Biochemist: A glutamate sits on a strand beside an alanine and a phenylalanine, a charge at the edge of a greasy patch. That is our site on NADH dehydrogenase [ubiquinone] 1 alpha subcomplex assembly factor 3.

The target sequence: MDMLGQTPAPSTSVDICSSDGFKLNSGVSIYDGNGVLLVGGEAFAWQPWGPELRLVNAKGQWEVSEEAFAVLDLLWPRPDLLILGLGPEMRPLSPAMRRYLGSLGLRVEVLDTRNAASQFNMLATERGVDEVAAALIPIGWREGIGANYD

The starting nanobody: QVQLVESGGGMVQPGGSLRLSCAASGFKFSDAIMSWVRRAPGKGPEWVSTIGPSGGTISYADSVKGRFTISRDNAKNTLYLQMNSLKPEDTALYYCTALERPPEGPGHLLYLYWGQGTQVTVSS

Backbone model:
């Protein structure tokens, strides 16, 4: 996003996935249980769970507010691919979430966070951060508790 | 605590005008990129306009160019949207958003904040 100015060290890879956050190649460190959205070499704080600390509906399906992805509509250029890391384990998306993500006009790959970070690192290196974005939940996430509990 | 409070919405006939305001607190307004985003009934968020921290860089969605004017007053921590020549398609809940990088060491995270929105209804 040209209006923000570029940092001298763009975020192009996830160096560490920890229980309460991430360490990025740019020097960004997250240790407070926040998720991260990686778009265009920028790292955004990402808290899709809201105040109730919930990512999973009553049926065990991953489902968050559509506003969690609104930053993708605010940023230009838009990436071709979003890699979505759901935290410690893979889960099915709710039908509503799947329909909404499909309506964004970009491809979405859904993985657990460790695999999502690995795939982001590979594709960002090979294709550039303008073509691939990631949205990652910390690997220590626990429903109702968050990822910052010690 | 970050707060973005929109006001100025209402009902207006096609061709009319409204001026939206967004009062901001809890972050350094003069360092933030400010945007207006709207959500029409049954639709996802649609970006409307963005203004840079100093007010020098401004952009608009094609659907509103020439009709809407974004501005900011950094002394009052307030964002504005002047909406002229309103159409029924402009009916939506209008949100103020702020994108900031807090002034902490290198590699700072970007934070995106949302207001609660103000309703604009354009109908005869």
């Amino acid at each position: 996003m040209d209006m923000l100015g570029q940092t001298p060290a763009p975020s192009t890879s996830v160096d560490i996935c920890s229980s309460d956050g991430f360490k990025l190649n740019s020097g960004v460190s997250i240790y407070d249980g926040n998720g991260v959205l990686l778009v265009g070499g920028e790292a955004f704080a990402w808290q899709p769970w809201g105040p109730e600390l919930r990512l999973v509906n009553a049926k065990g399906q991953w489902e968050v507010s559509e506003e969690a992805f609104a930053v993708l509509d605010l940023l230009w250029p838009r990436p071709d691919l979003l890699i979505l890391g759901l935290g410690p384990e893979m889960r099915p998306l709710s039908p509503a979430m799947r329909r909404y993500l499909g309506s964004l006009g970009l491809r979405v790959e859904v993985l657990d966070t460790r695999n999502a970070a690995s795939q982001f690192n590979m594709l960002a290196t090979e294709r550039g951060v303008d073509e691939v974005a990631a949205a990652l939940i910390p690997i220590g996430w626990r429903e109702g508790i968050g990822a910052n509990y010690d | 605590q970050v707060q973005l409070v929109e006001s100025g919405g209402g009902m207006v006939q096609p061709g009319g005008s409204l001026r939206l305001s967004c009062a901001a607190s809890g972050f350094k307004f003069s360092d933030a990129i400010m945007s207006w985003v709207r959500r029409a009934p049954g639709k996802g968020p649609e970006w409307v306009s963005t203004i840079g921290p100093s007010g020098g860089t401004i952009s608009y969605a094609d659907s509103v160019k020439g009709r809407f004017t974004i501005s900011r007053d950094n002394a009052k921590n307030t964002l504005y949207l002047q909406m002229n020549s309103l159409k029924p398609e402009d009916t939506a809940l209008y949100y103020c958003t702020a994108l900031e990088r807090p002034p902490e060491g290198p590699g700072h995270l970007l934070y995106l904040y949302w207001g609660q929105g103000t309703q604009v209804t354009v109908s005869s």

How do they meet?

Structural biologist: Every structure and binding outcome here is a computer prediction, not a measurement. Numbering runs sequentially along each chain, with no antibody scheme. The binder's CDR3 pairs with the target strand carrying that glutamate, E42. CDR1 and CDR2 cover target M3, while the framework meets the helix bearing target E66 and L74.

Biochemist: Would you expect T57I to help this binder engage the target?

Structural biologist: No, predicted engagement is unaffected. Either side chain at this CDR2 position rests against target M3, so trading a hydroxyl for more hydrocarbon seems to add little. T57 stays.

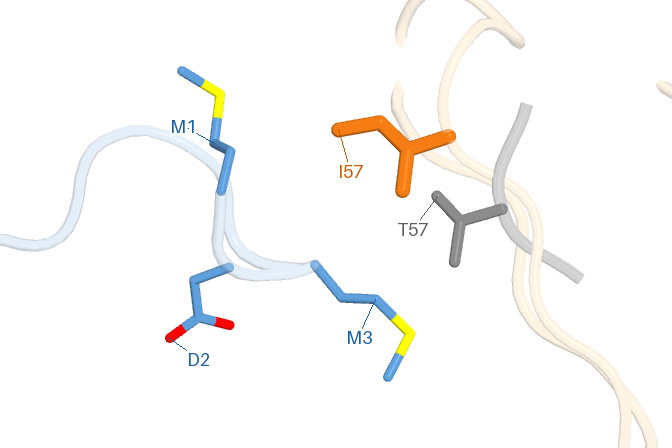
T57I beside target D2 and M3, with the old side chain gray, the new one orange and target residues blue. These views use one predicted model apiece and draw its polar contacts as dashes; the text counts only contacts that most of the models share.

Biochemist: Is the interaction likely to be reinforced by H108I?

Structural biologist: No, it is predicted to be undermined. The CDR3 histidine only grazes target V28 and A43, but the mutant cannot be placed reliably, so contacts offer no explanation.

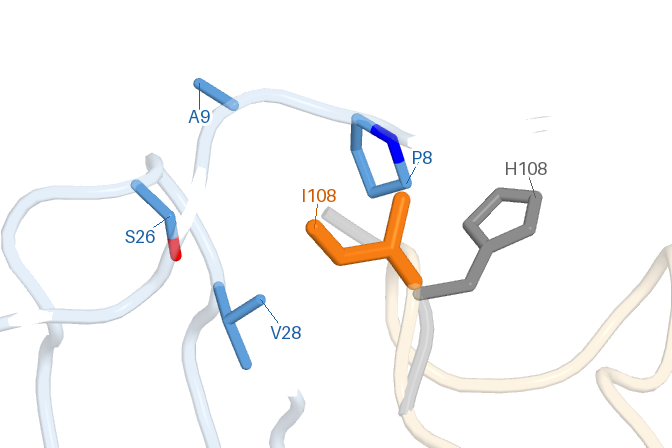
H108I near target P8, S26 and V28.

Biochemist: Does L110M tend to improve or spoil binding?

Structural biologist: Neither, as modelled. This CDR3 leucine lies against target L4, E42 and F44, and its backbone hydrogen-bonds to those of A43 and A45. Methionine keeps only the backbone pairing and F44, while binder P45 gains contact with target E66. Leucine stays.

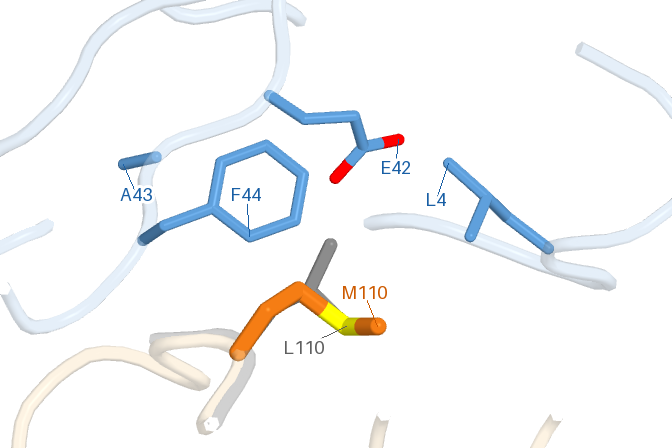
L110M with target L4, E42 and F44.

Biochemist: Does L110T weaken or strengthen the grip?

Structural biologist: The predicted grip is essentially unchanged, so it is not adopted. Threonine gives up target L4 but adds a hydrogen bond to E42, perhaps an even trade. The backbone pairing persists.

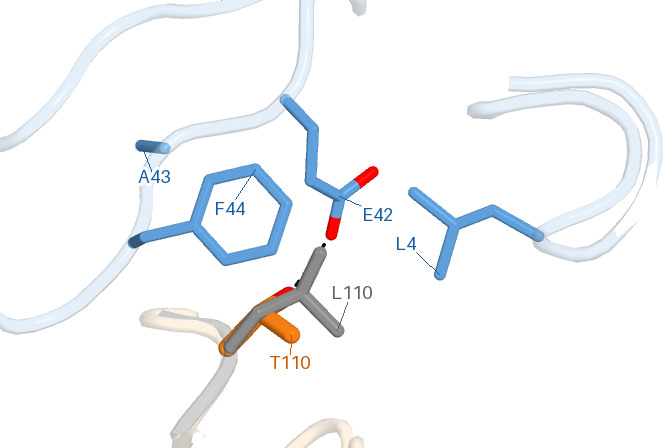
L110T with target L4, E42 and F44.

Biochemist: What's the verdict on L110W?

Structural biologist: Favourable: predicted binding improves, making this the best design so far. Tryptophan keeps all of leucine's contacts and hydrogen-bonds to target E42, although binder L112 loses target V71. Its broad ring and NH group probably help by combining leucine's reach to L4 with threonine's polar bond.

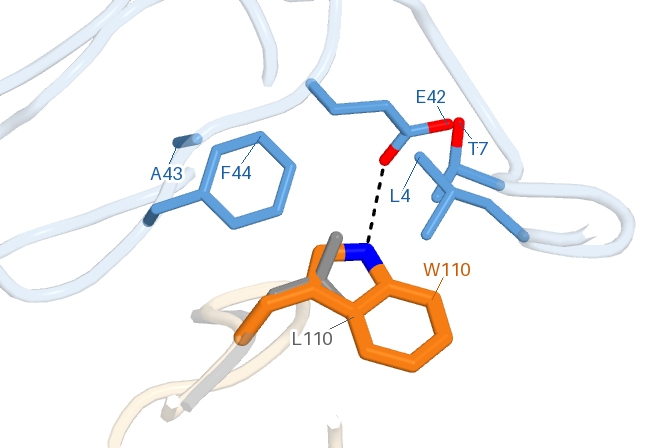
L110W among target L4, T7, E42 and F44.

Biochemist: On that background, would you expect L109I to help?

Structural biologist: No, engagement looks unaffected in the prediction. Both isomers nestle from CDR3 into target V28, I30, A43, F44 and A45, a patch suited to branched hydrocarbon. Binder L112 regains target V71, but L109 stays.

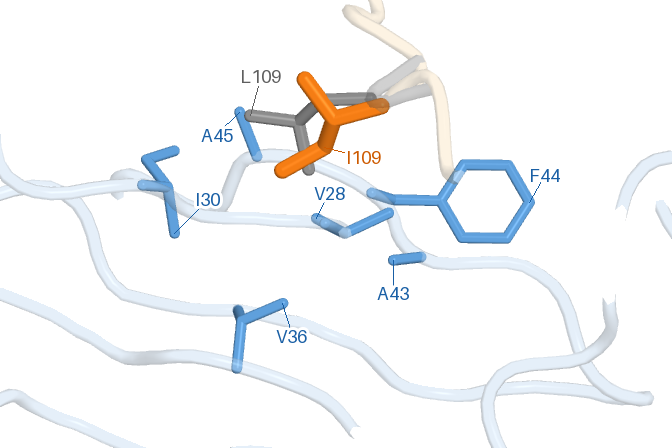
L109I against target V28, I30 and F44.

Biochemist: Is Y111Q likely to reinforce the interaction?

Structural biologist: Yes, reinforcement is predicted. The CDR3 tyrosine leans on target A45, whereas glutamine hydrogen-bonds to target Q47, and binder L112 picks up target V71. An amide can both donate and accept hydrogen bonds, which may suit this polar neighbour. Y111Q joins L110W.

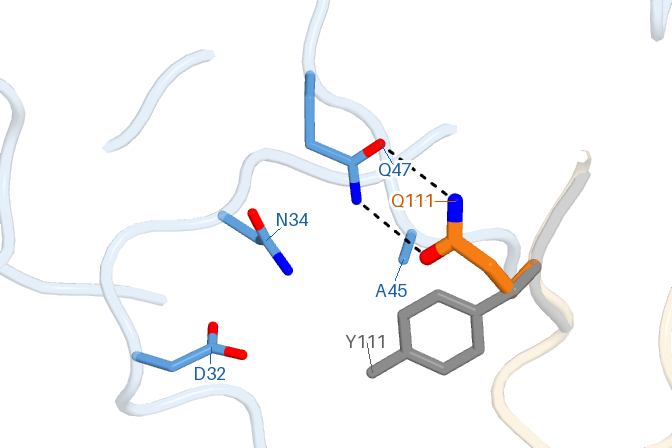
Y111Q near target A45 and Q47.

Biochemist: Does P106Q tend to improve binding or spoil it?

Structural biologist: It tends to spoil modelled binding. Both residues merely brush target G27 and V28, so contacts don't explain it. Proline's rigid ring may help shape CDR3.

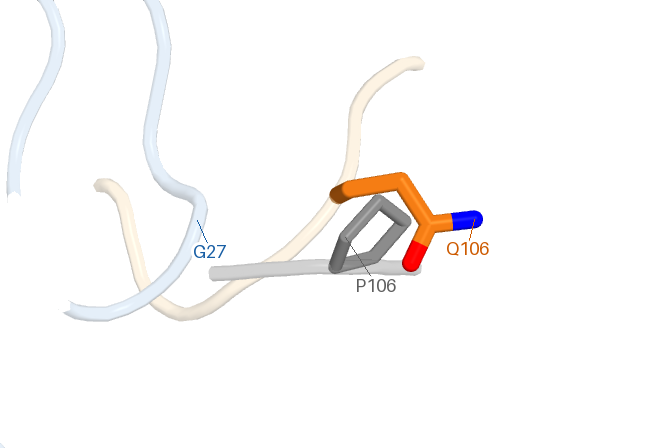
P106Q beside target G27.

Biochemist: Does S59I strengthen or weaken the hold?

Structural biologist: It greatly weakens the predicted hold. The CDR2 serine has no lasting target contact, while isoleucine reaches target W76. That contact evidently doesn't compensate, perhaps because the position needs something small or polar.

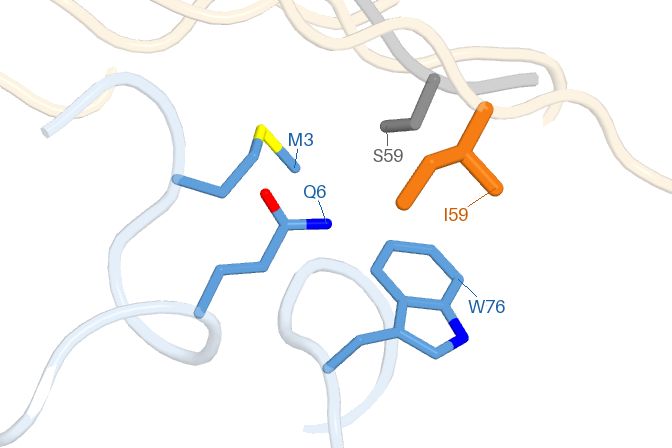
S59I with target M3, Q6 and W76.

Biochemist: And the verdict on S35L?

Structural biologist: Unfavourable, with weaker binding expected. This CDR1 serine skims target L74. Leucine presses against target L75, but binder L112 loses target V71, so the added bulk may disturb how the helix sits.

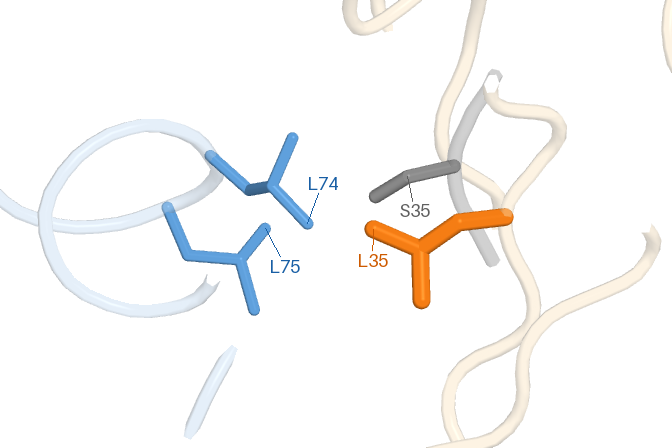
S35L beside target L74 and L75.

Biochemist: Would you expect W110D to help engagement?

Structural biologist: No, it is expected to hinder it severely. No trustworthy arrangement of the complex emerges. Aspartate removes the ring that covers target L4 and F44, and would presumably put a negative charge beside target E42.

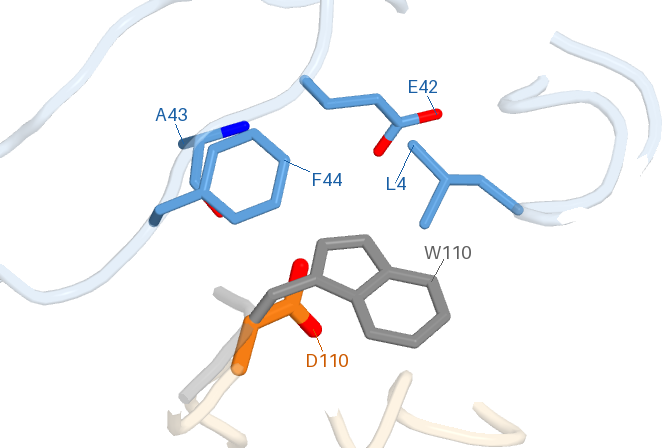
W110D laid onto the earlier design's pose, with target L4, E42 and F44.

Biochemist: Is the interaction likely to be reinforced by S59V?

Structural biologist: No, the prediction has it undermined. Valine gains only a glancing touch on target M3, where serine has no steady partner. Both branched hydrophobic replacements lose, the larger by more, which fits a preference for a small polar residue.

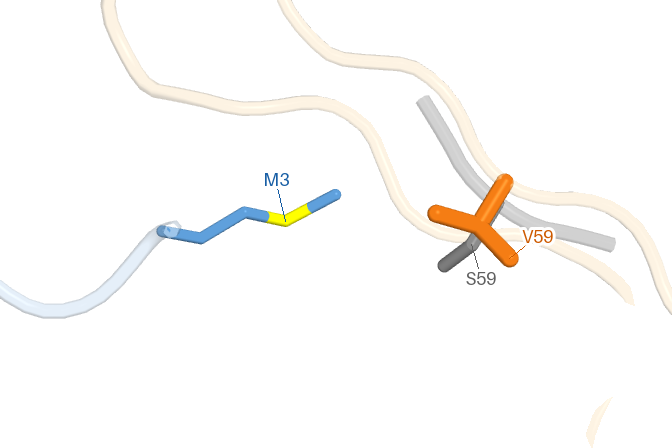
S59V near target M3.

Biochemist: Does P106F improve or spoil binding?

Structural biologist: It spoils computed binding. Proline lightly touches target G27 and V28, and phenylalanine only V28. With a polar and an aromatic replacement both falling short, proline's backbone constraint is a plausible explanation.

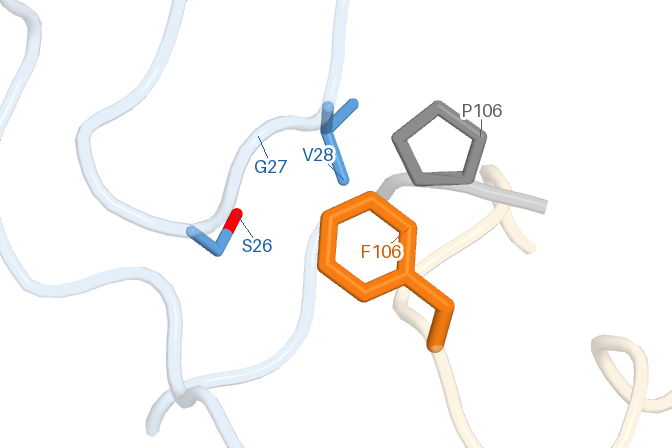
P106F near target G27 and V28, with the old binder laid onto the new pose.

Biochemist: Does H108R weaken or strengthen the grip?

Structural biologist: It strengthens the predicted grip and enters the best design so far. Histidine only skirts target T7, V28, E42 and A43. Arginine forms a salt bridge with E42, hydrogen-bonds to the backbone of target L4 and Q6, and lies against P8. Its length and charged tip seem to tie the target's loop and strand together. Binder P106 also settles onto target G27, while L112 loses target V71.

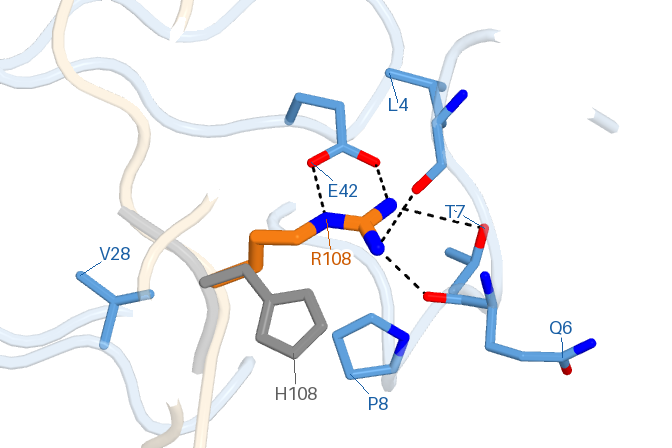
H108R among target L4, Q6, P8 and E42.

Biochemist: What's the verdict on L109M?

Structural biologist: Unfavourable, with far weaker predicted binding. Methionine contacts the same patch as leucine, yet binder R101 and R108 lose their bonds to the target L4 backbone, and binder P106 loses its packing against G27. R101 pairs with target E42 instead. The longer, unbranched chain may shift CDR3 in a way isoleucine does not.

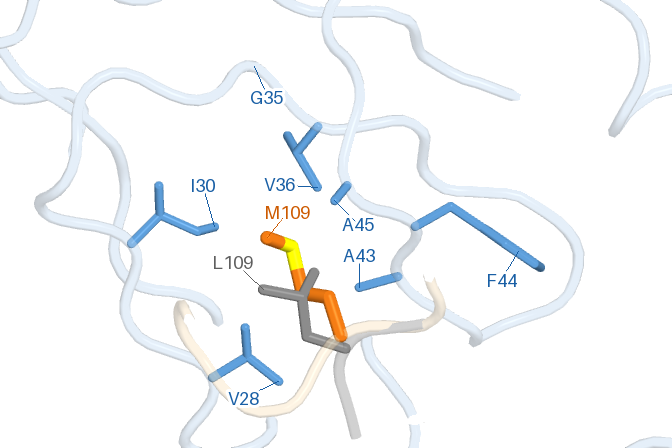
L109M against target V28, I30, V36 and F44.

Biochemist: Would you expect I33L to help the binder engage?

Structural biologist: No, it should badly hinder modelled engagement. In CDR1, isoleucine spans target M3 and L75, whereas leucine touches M3 and L4. Binder T50 and R101 lose hydrogen bonds to the target backbone at L74 and L4, and binder L99 loses L75, though L112 regains target V71. Moving one branch apparently unsettles a wide area.

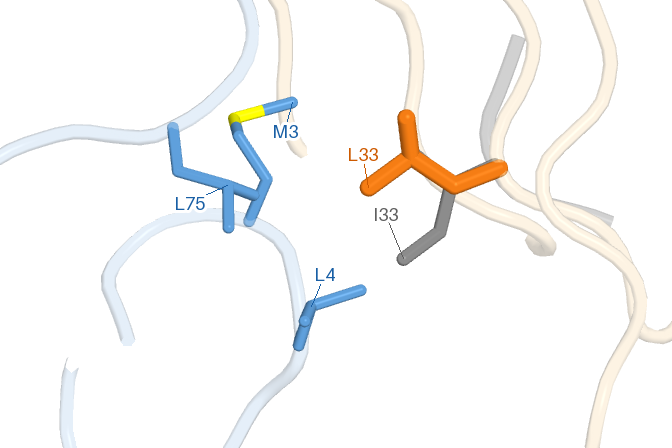
I33L with target M3, L4 and L75.

Biochemist: Is G52K likely to reinforce the interaction?

Structural biologist: No, it is predicted to undermine it sharply. The CDR2 glycine just reaches target M3, and lysine finds no stable partner. Binder I33 loses target M3 and L75, and binder P45 loses target E67, suggesting there is little room for a long, charged side chain.

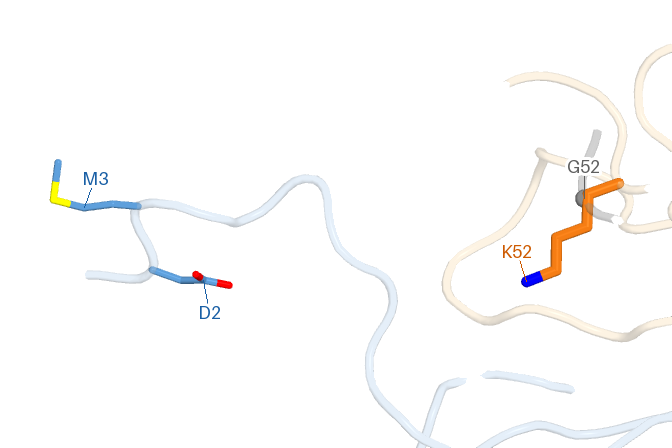
G52K near target D2 and M3.

Biochemist: Does R108W tend to improve or spoil binding?

Structural biologist: It spoils predicted binding by a wide margin. Tryptophan rests on target T7 and P8 but lacks arginine's salt bridge and bonds to the target backbone. Binder R101 swaps target L4 for E42, and binder P106 and L109 lose packing on target G27 and V28. As with isoleucine here, hydrophobic bulk seems a poor substitute for polar groups.

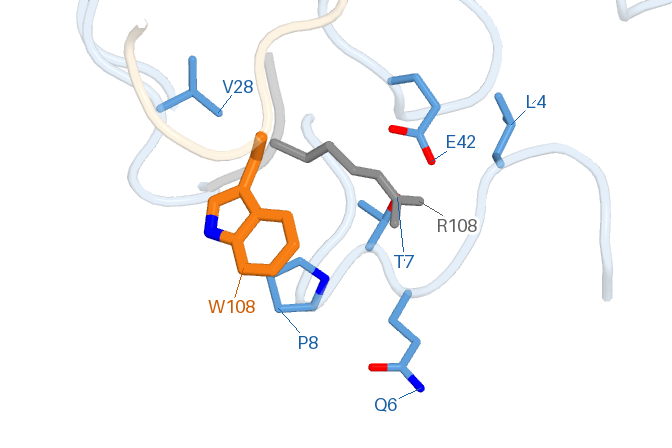
R108W among target L4, T7, P8 and E42.

Biochemist: Which design comes out best overall?

Structural biologist: H108R/L110W/Y111Q, predicted to bind far better than the start, with a confidently modelled interface.

Its sequence: QVQLVESGGGMVQPGGSLRLSCAASGFKFSDAIMSWVRRAPGKGPEWVSTIGPSGGTISYADSVKGRFTISRDNAKNTLYLQMNSLKPEDTALYYCTALERPPEGPGRLWQLYWGQGTQVTVSS

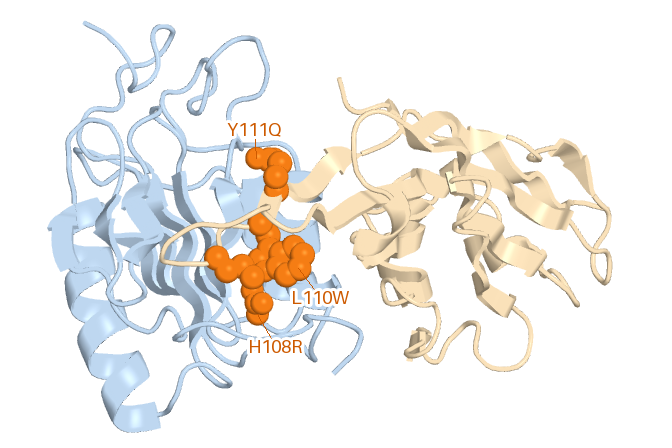
The final complex, with the target pale blue, the binder pale orange and the H108R/L110W/Y111Q side chains as orange spheres.

Biochemist: So what does this target want from a binder?

Structural biologist: The predictions favour a CDR3 that pairs its backbone with target A43 and A45. Along it, they favour arginine at 108 to link target E42 with the nearby loop, leucine or isoleucine at 109 for the hydrophobic patch, tryptophan at 110 for packing plus a hydrogen bond, and glutamine at 111 facing target Q47. Binder I33 bridges target M3 and L75, while framework R39, P45, W47 and W114 hold the helix, though no mutant probes those framework positions.

They also favour keeping binder P106 and leaving S35, G52 and S59 small. Avoid aspartate at 110, hydrophobic replacements at 108, methionine at 109 and leucine at 33. Even a conservative replacement can keep its own contacts and still cost its neighbours theirs.